# Fitting a nanobody to a Bradyrhizobium XRE family regulator

The nanobody covers a largely helical surface of its target, a DNA-binding XRE family transcriptional regulator from Bradyrhizobium. The patch combines a short loop with acidic, basic and hydrophobic side chains on the neighbouring helices.

Target sequence: MAEILTPTLIRAVRALLHMDQAGLAESSGISRKTISLIEANENPPEDPRRIKVLNDLQLHLEQEWGVEFTFGTKRVGEGVRLKRPYEPKQSKPKPES

Starting nanobody: EVQLVESGGGLVQPGGSLRLSCAASGFTLSGGSWSWVRQAPGKGLEWVADINGPSGSTYYVDSVKGRFTISRDNAKKSLYLQMNSLRAEDTAVYYCARTTVDDRGGRRIAHRGQGTLVTVSS

Backbone model:
Amino acid sequence: MAEILTPTLIRAVRALLHMDQAGLAESSGISRKTISLIEANENPPEDPRRIKVLNDLQLHLEQEWGVEFTFGTKRVGEGVRLKRPYEPKQSKPKPES
Amino acid sequence: EVQLVESGGGLVQPGGSLRLSCAASGFTLSGGSWSWVRQAPGKGLEWVADINGPSGSTYYVDSVKGRFTISRDNAKKSLYLQMNSLRAEDTAVYYCARTTVDDRGGRRIAHRGQGTLVTVSS
């Protein structure tokens, strides 16, 4: 409802993490088409399946990427920040030691 | 590069138990869905168990409920399937898989391991 990712928040977090839509799709496990459709639709989501995808996306970003979201209120604008400094390279698997 | 490597398969008698492991490299288990799928001889793929990466919620096909348990260790990047009370019809190659989800409830296997054979025979 009021605390759900908006297209603007998703674009902002992608900018902070240096990801295009394909990168976000690979990281999150959500199809690229679904990412594109979510970002293209400014209307609040009503479909429970879309809402679940957005909730899963938020959890993934918080758990894996250490981001923190602020959802807007009467007194606070929406935003997103990194809790830790960004690591500038794309992850690649490292050999097991 | 993403790699999924299954282990733990083997020959077991009916009523026995096995624990399958899957080592994932190249990404964390917190995104997408993670599944065990199986293919019995001469049959198609069957989704056996699933765990949602972000939430940890699980799903099982009815034929294994109460007998199989999917679990994971995010720190070790490992997925597990504990299989108890095994039956002959559980004989199959078991694959660890990462699935891509969409907002229409669709699933597609994005990555799959080579499989590990489980044979349940007296």

All structures and binding effects here come from computer modelling, not from measurement. Nanobody residues are numbered sequentially, not by an antibody scheme, and each mutant is built on and compared with the current lead, initially the starting design.

## 1. Arg98→Glu

In CDR3, binder Arg98 hydrogen-bonds to the backbone of target Glu26 and Ser27. What does reversing its charge do?

Result: The substitution is predicted to be severely damaging, and no reliable binding mode emerges. Glutamate cannot donate hydrogen bonds to backbone carbonyls, and target Glu26 may repel it.

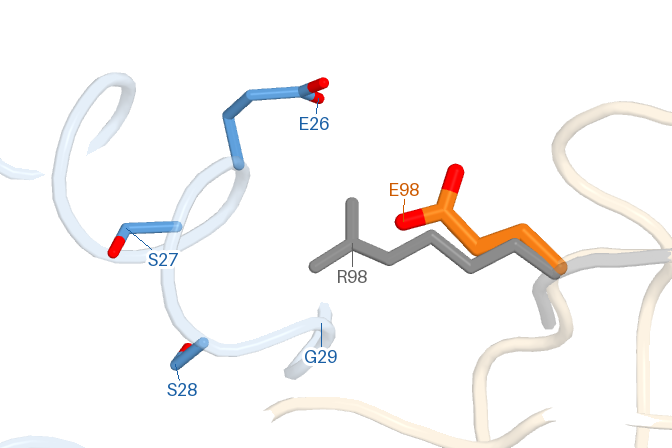
Arg98→Glu overlaid on the earlier pose, with the old side chain gray, the new one orange, and target Glu26, Ser27, Ser28 and Gly29 blue. Each close-up shows one of several predicted models, with close polar atoms joined by dashes; the text counts only contacts that most of the models share.

## 2. Gly32→Val

Binder Gly32, in CDR1, shares a backbone hydrogen bond with target Ser28. How does valine fare here?

Result: The modelled interaction gets far weaker, and the nanobody's placement becomes uncertain. A branched side chain probably crowds the two backbones.

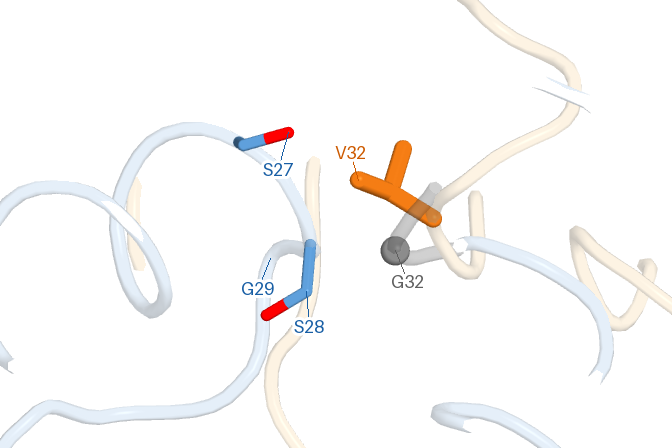
Gly32→Val beside target Ser27, Ser28 and Gly29.

## 3. Asp103→Ser

CDR3's Asp103 rests against target Thr34 and Arg50, making a backbone hydrogen bond to the first and a salt bridge to the second. What happens with serine?

Result: This mutant underperforms badly in silico, with no dependable docking geometry. Losing the charge pair is a plausible cause.

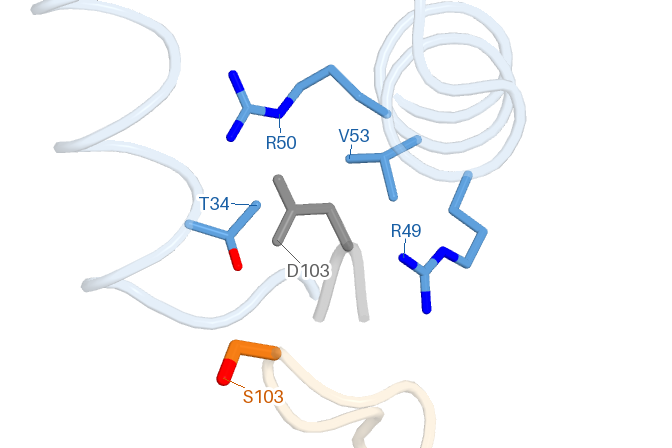
Asp103→Ser overlaid on the earlier pose, near target Thr34, Arg49, Arg50 and Val53.

## 4. Val101→Met

Val101, also in CDR3, touches target Ile30 and pairs its backbone with those of target Gly29 and Ser31. Does methionine suit this spot?

Result: It is predicted to impair binding greatly, and the complex cannot be modelled with confidence. The longer side chain may disturb the backbone pairing.

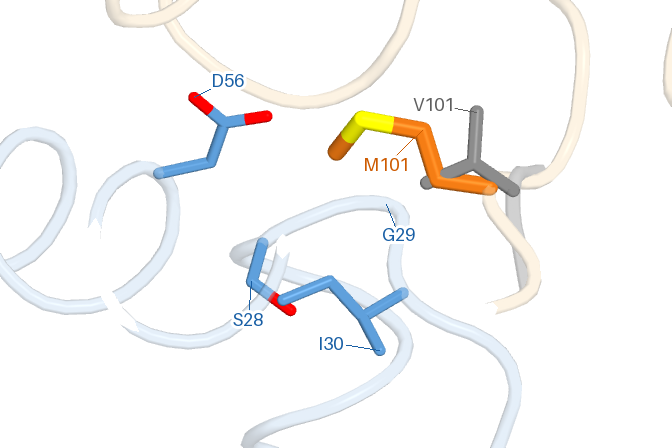
Val101→Met with target Ser28, Gly29, Ile30 and Asp56.

## 5. Arg104→Gln

CDR3's Arg104 makes a backbone hydrogen bond to target Arg49. What does uncharged glutamine change?

Result: The substitution is predicted to be beneficial and enters the current lead. The same bond persists, so contacts do not explain the gain; removing a positive charge near target Arg49 and Arg50 may ease repulsion.

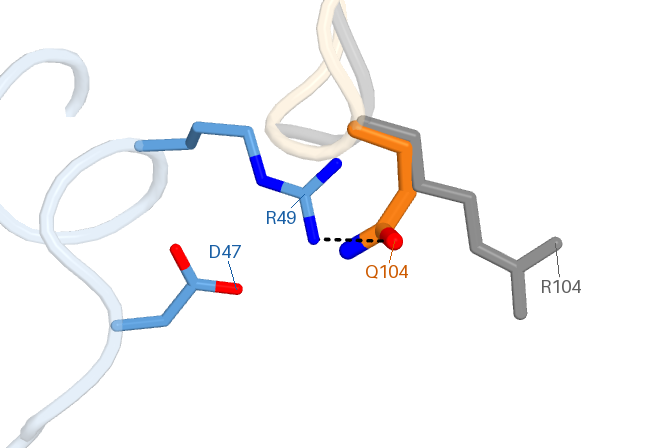
Arg104→Gln near target Asp47 and Arg49.

## 6. Gly32→Gln

Binder Gly32 meets target Ser28 backbone to backbone. What about a flexible, polar glutamine here?

Result: The prediction is strongly deleterious, with no trustworthy pose. As with valine, lack of room is the likely problem.

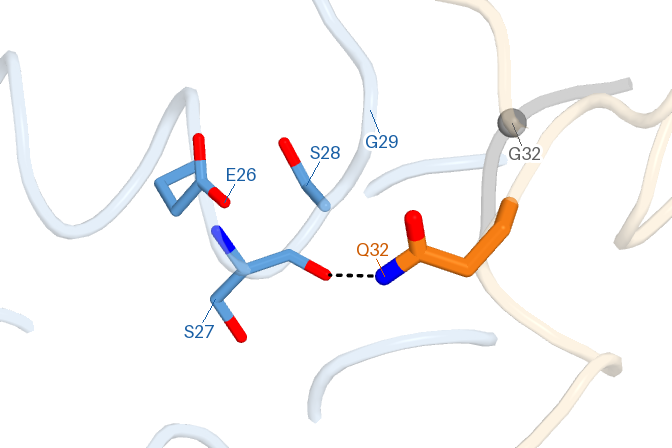
Gly32→Gln beside target Glu26, Ser27, Ser28 and Gly29.

## 7. Gln104→Tyr

Binder Gln104 holds the backbone hydrogen bond to target Arg49. How does an aromatic ring compare?

Result: The modelled interaction gets weaker, so glutamine stays. Tyrosine lies against target Asp47, Arg49 and Arg50, but the hydrogen bond disappears, as does packing by binder Val101 and Asp103. Its bulk may displace CDR3.

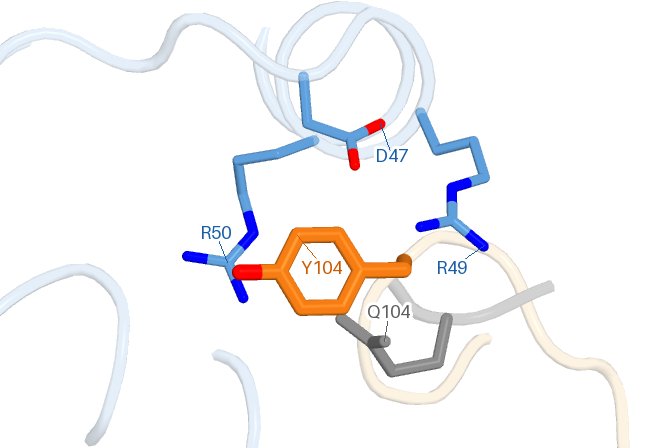
Gln104→Tyr with target Asp47, Arg49 and Arg50.

## 8. Leu29→Ile

CDR1's Leu29 has no consistent contact with the target. Does switching to its isomer matter?

Result: The substitution is predicted to be neutral and is not kept. Isoleucine likewise makes no lasting contact. Binder Arg98 gains a salt bridge to target Glu26 while binder Ser30 loses a hydrogen bond to target His60, perhaps an even trade.

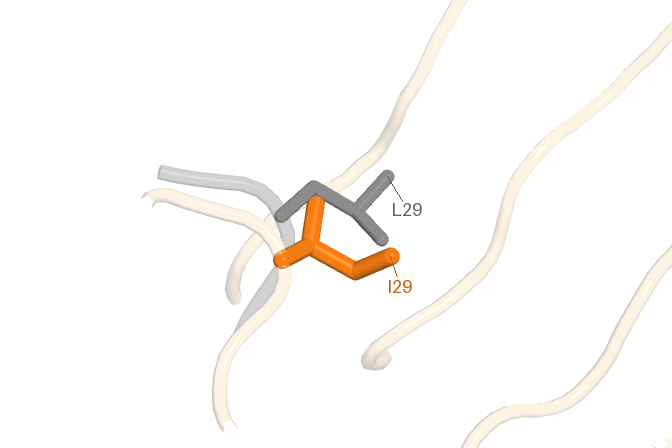
Leu29→Ile, with no target residue near enough to draw.

## 9. Pro54→Ala

In CDR2, Pro54 sits against target Asp56 and Leu59, with a backbone hydrogen bond to target Gln63. What follows when alanine replaces the ring?

Result: This mutant outperforms the current lead in silico and replaces it. Alanine touches target Leu59 and His60 and keeps the Gln63 bond. Binder Ser30 now bonds to target Glu64 and switches to a backbone bond with His60, while binder Asn52 settles against target Asp56. A smaller, less constrained residue may let both loops seat better.

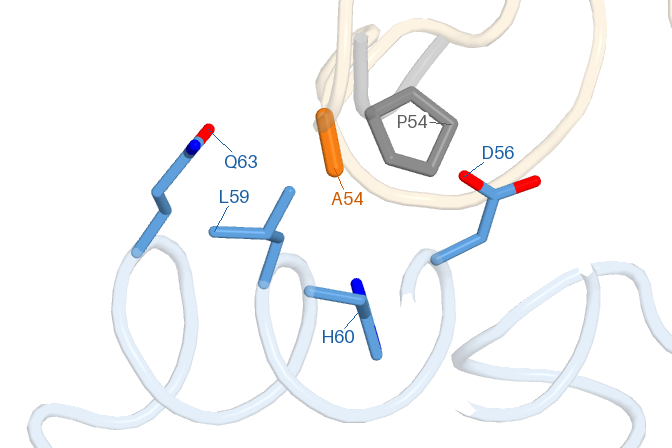
Pro54→Ala among target Asp56, Leu59, His60 and Gln63.

## 10. Asn52→Ser

CDR2's Asn52 leans on target Asp56 and hydrogen-bonds to it. What does a shorter polar residue do?

Result: Serine is predicted to be highly damaging. It hardly reaches Asp56, and hydrogen bonds from binder Thr28 to target Glu64 and binder Ser30 to target His60 vanish. Asparagine's reach probably helps position this side of the interface.

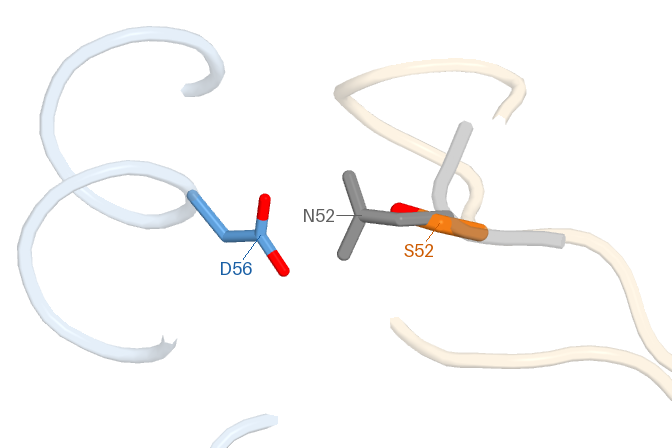
Asn52→Ser next to target Asp56.

## 11. Asp103→Leu

Binder Asp103 now contacts target Val53 as well as Thr34 and its salt-bridge partner Arg50. Can similarly shaped, nonpolar leucine serve?

Result: The modelled interaction becomes much weaker. Leucine adds contact with target Leu37 and a backbone bond to target Arg49, but the salt bridge goes, and binder Val101 and Gln104 lose contacts. Together with the serine mutant, this suggests that the negative charge matters.

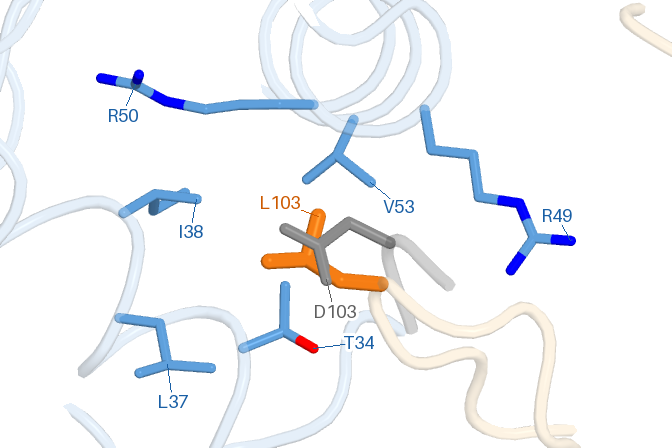
Asp103→Leu among target Thr34, Leu37, Arg49, Arg50 and Val53.

## 12. Ser33→Tyr

CDR1's Ser33 makes no sustained target contact. What is the effect of a much larger tyrosine?

Result: It is predicted to improve binding and joins the current lead. Tyrosine covers target Gly29, Ile30 and Asp56 and hydrogen-bonds to Asp56, apparently filling unused space. Binder Ser55 also gains packing against target Asp56 and Leu59, and binder Ser57 bonds to target Lys52.

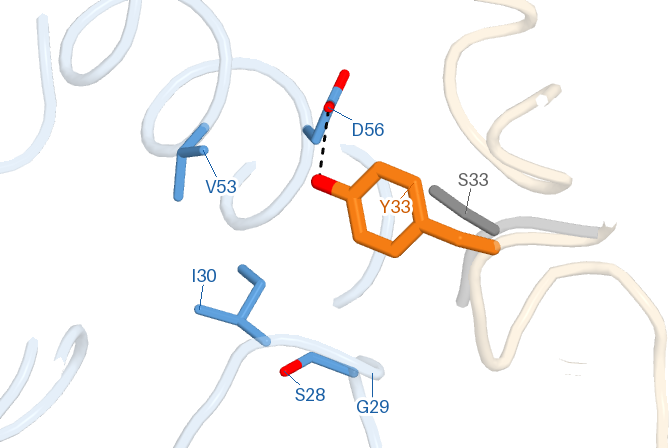
Ser33→Tyr with target Gly29, Ile30, Val53 and Asp56.

## 13. Thr28→Ser

Binder Thr28, in CDR1, hydrogen-bonds to target Glu64. Does its methyl group count?

Result: Serine is predicted to be tolerated, with no clear gain, so threonine remains. The bond survives, suggesting that the hydroxyl is enough.

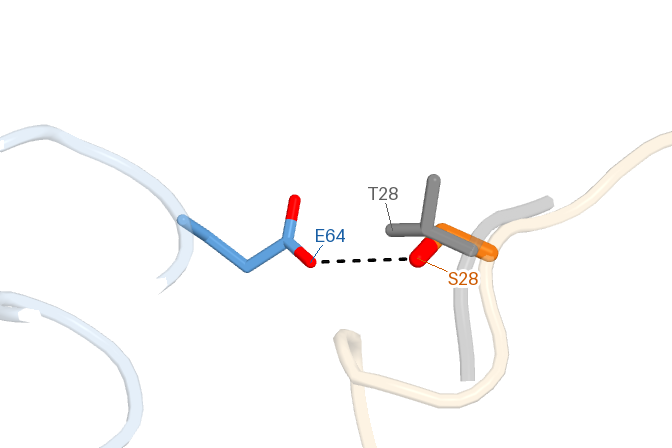
Binder Thr28→Ser beside target Glu64.

## 14. Gly53→Lys

CDR2's Gly53 only grazes target Gln63. What does a long, positive side chain bring?

Result: The modelled interaction is essentially unchanged, and glycine stays. Lysine forms a salt bridge with target Glu64, but binder Thr28 and Ser30 lose their bonds to that residue, and Ser30 its bond to target His60. The new contact seems merely to replace old ones.

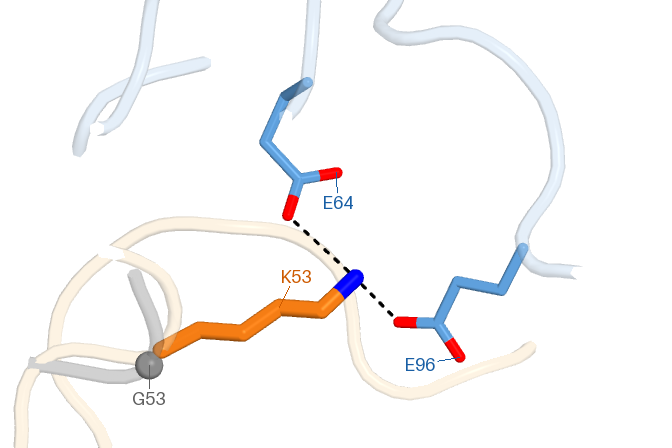
Gly53→Lys with target Glu64 and Glu96.

## 15. Ala54→Pro

Binder Ala54 contacts target Leu59, His60 and Gln63. With binder Tyr33 in place, how does a return to proline fare?

Result: The mutant underperforms in silico, so alanine is retained. Proline keeps those contacts, but binder Thr28 loses its bond to target Glu64, and binder Ser30 its bond to target His60. This again points to an indirect effect on CDR1.

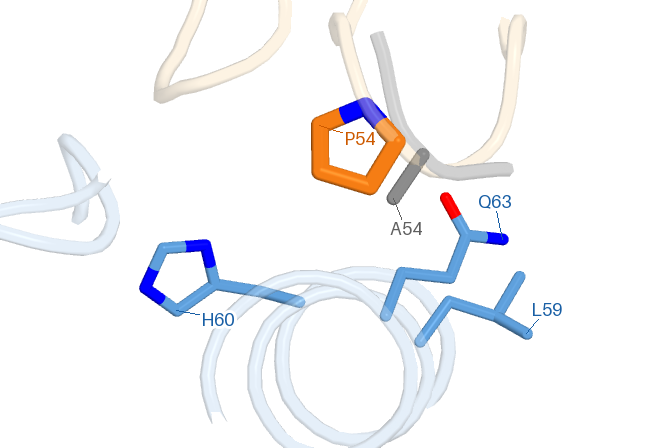
Ala54→Pro near target Leu59, His60 and Gln63.

## 16. Gly32→Ser

In the current lead, binder Gly32 lightly brushes target Ser27, Ser28 and Gly29. Does serine fit?

Result: It is predicted to impair binding and is dropped. Serine's own contacts stay faint, while binder Arg98 loses its bond to the backbone of target Ser27. Even a small side chain may shift the local fit.

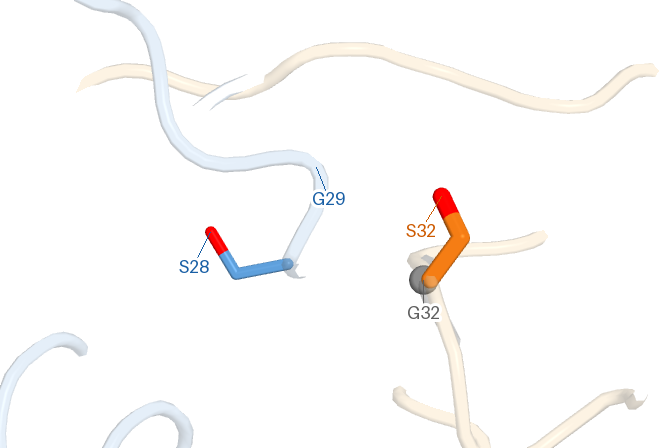
Gly32→Ser beside target Ser28 and Gly29.

## What this target wants from a binder

The best design carries Ser33→Tyr, Pro54→Ala and Arg104→Gln. It far outperforms the starting nanobody in silico, and its interface is modelled with confidence.

Final sequence: EVQLVESGGGLVQPGGSLRLSCAASGFTLSGGYWSWVRQAPGKGLEWVADINGASGSTYYVDSVKGRFTISRDNAKKSLYLQMNSLRAEDTAVYYCARTTVDDQGGRRIAHRGQGTLVTVSS

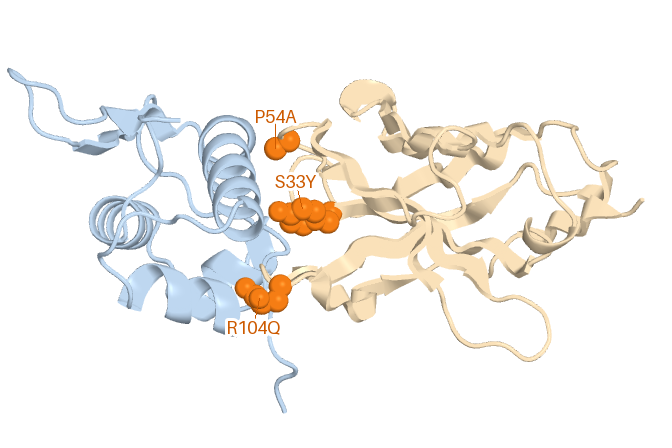
The final complex, with the target pale blue, the binder pale orange and side chains that differ from the start as orange spheres.

In CDR3, the predictions favor arginine at 98 to bond with the target's backbone, compact valine at 101 along the target's loop, and aspartate at 103 opposite target Arg50. At 104, uncharged glutamine is preferred to arginine or bulky tyrosine.

In CDR1 and CDR2, they favor glycine at 32, tyrosine at 33 and asparagine at 52, the last two against target Asp56. Alanine suits 54, beside target Leu59 and His60, while hydroxyls at binder positions 28 and 30 engage target Glu64.

The predictions argue against adding a side chain at binder position 32, shortening 52, placing proline at 54, reversing the charge at 98, lengthening 101 or neutralizing 103. Extra contacts appear to help most when they leave the existing hydrogen bonds and salt bridge intact.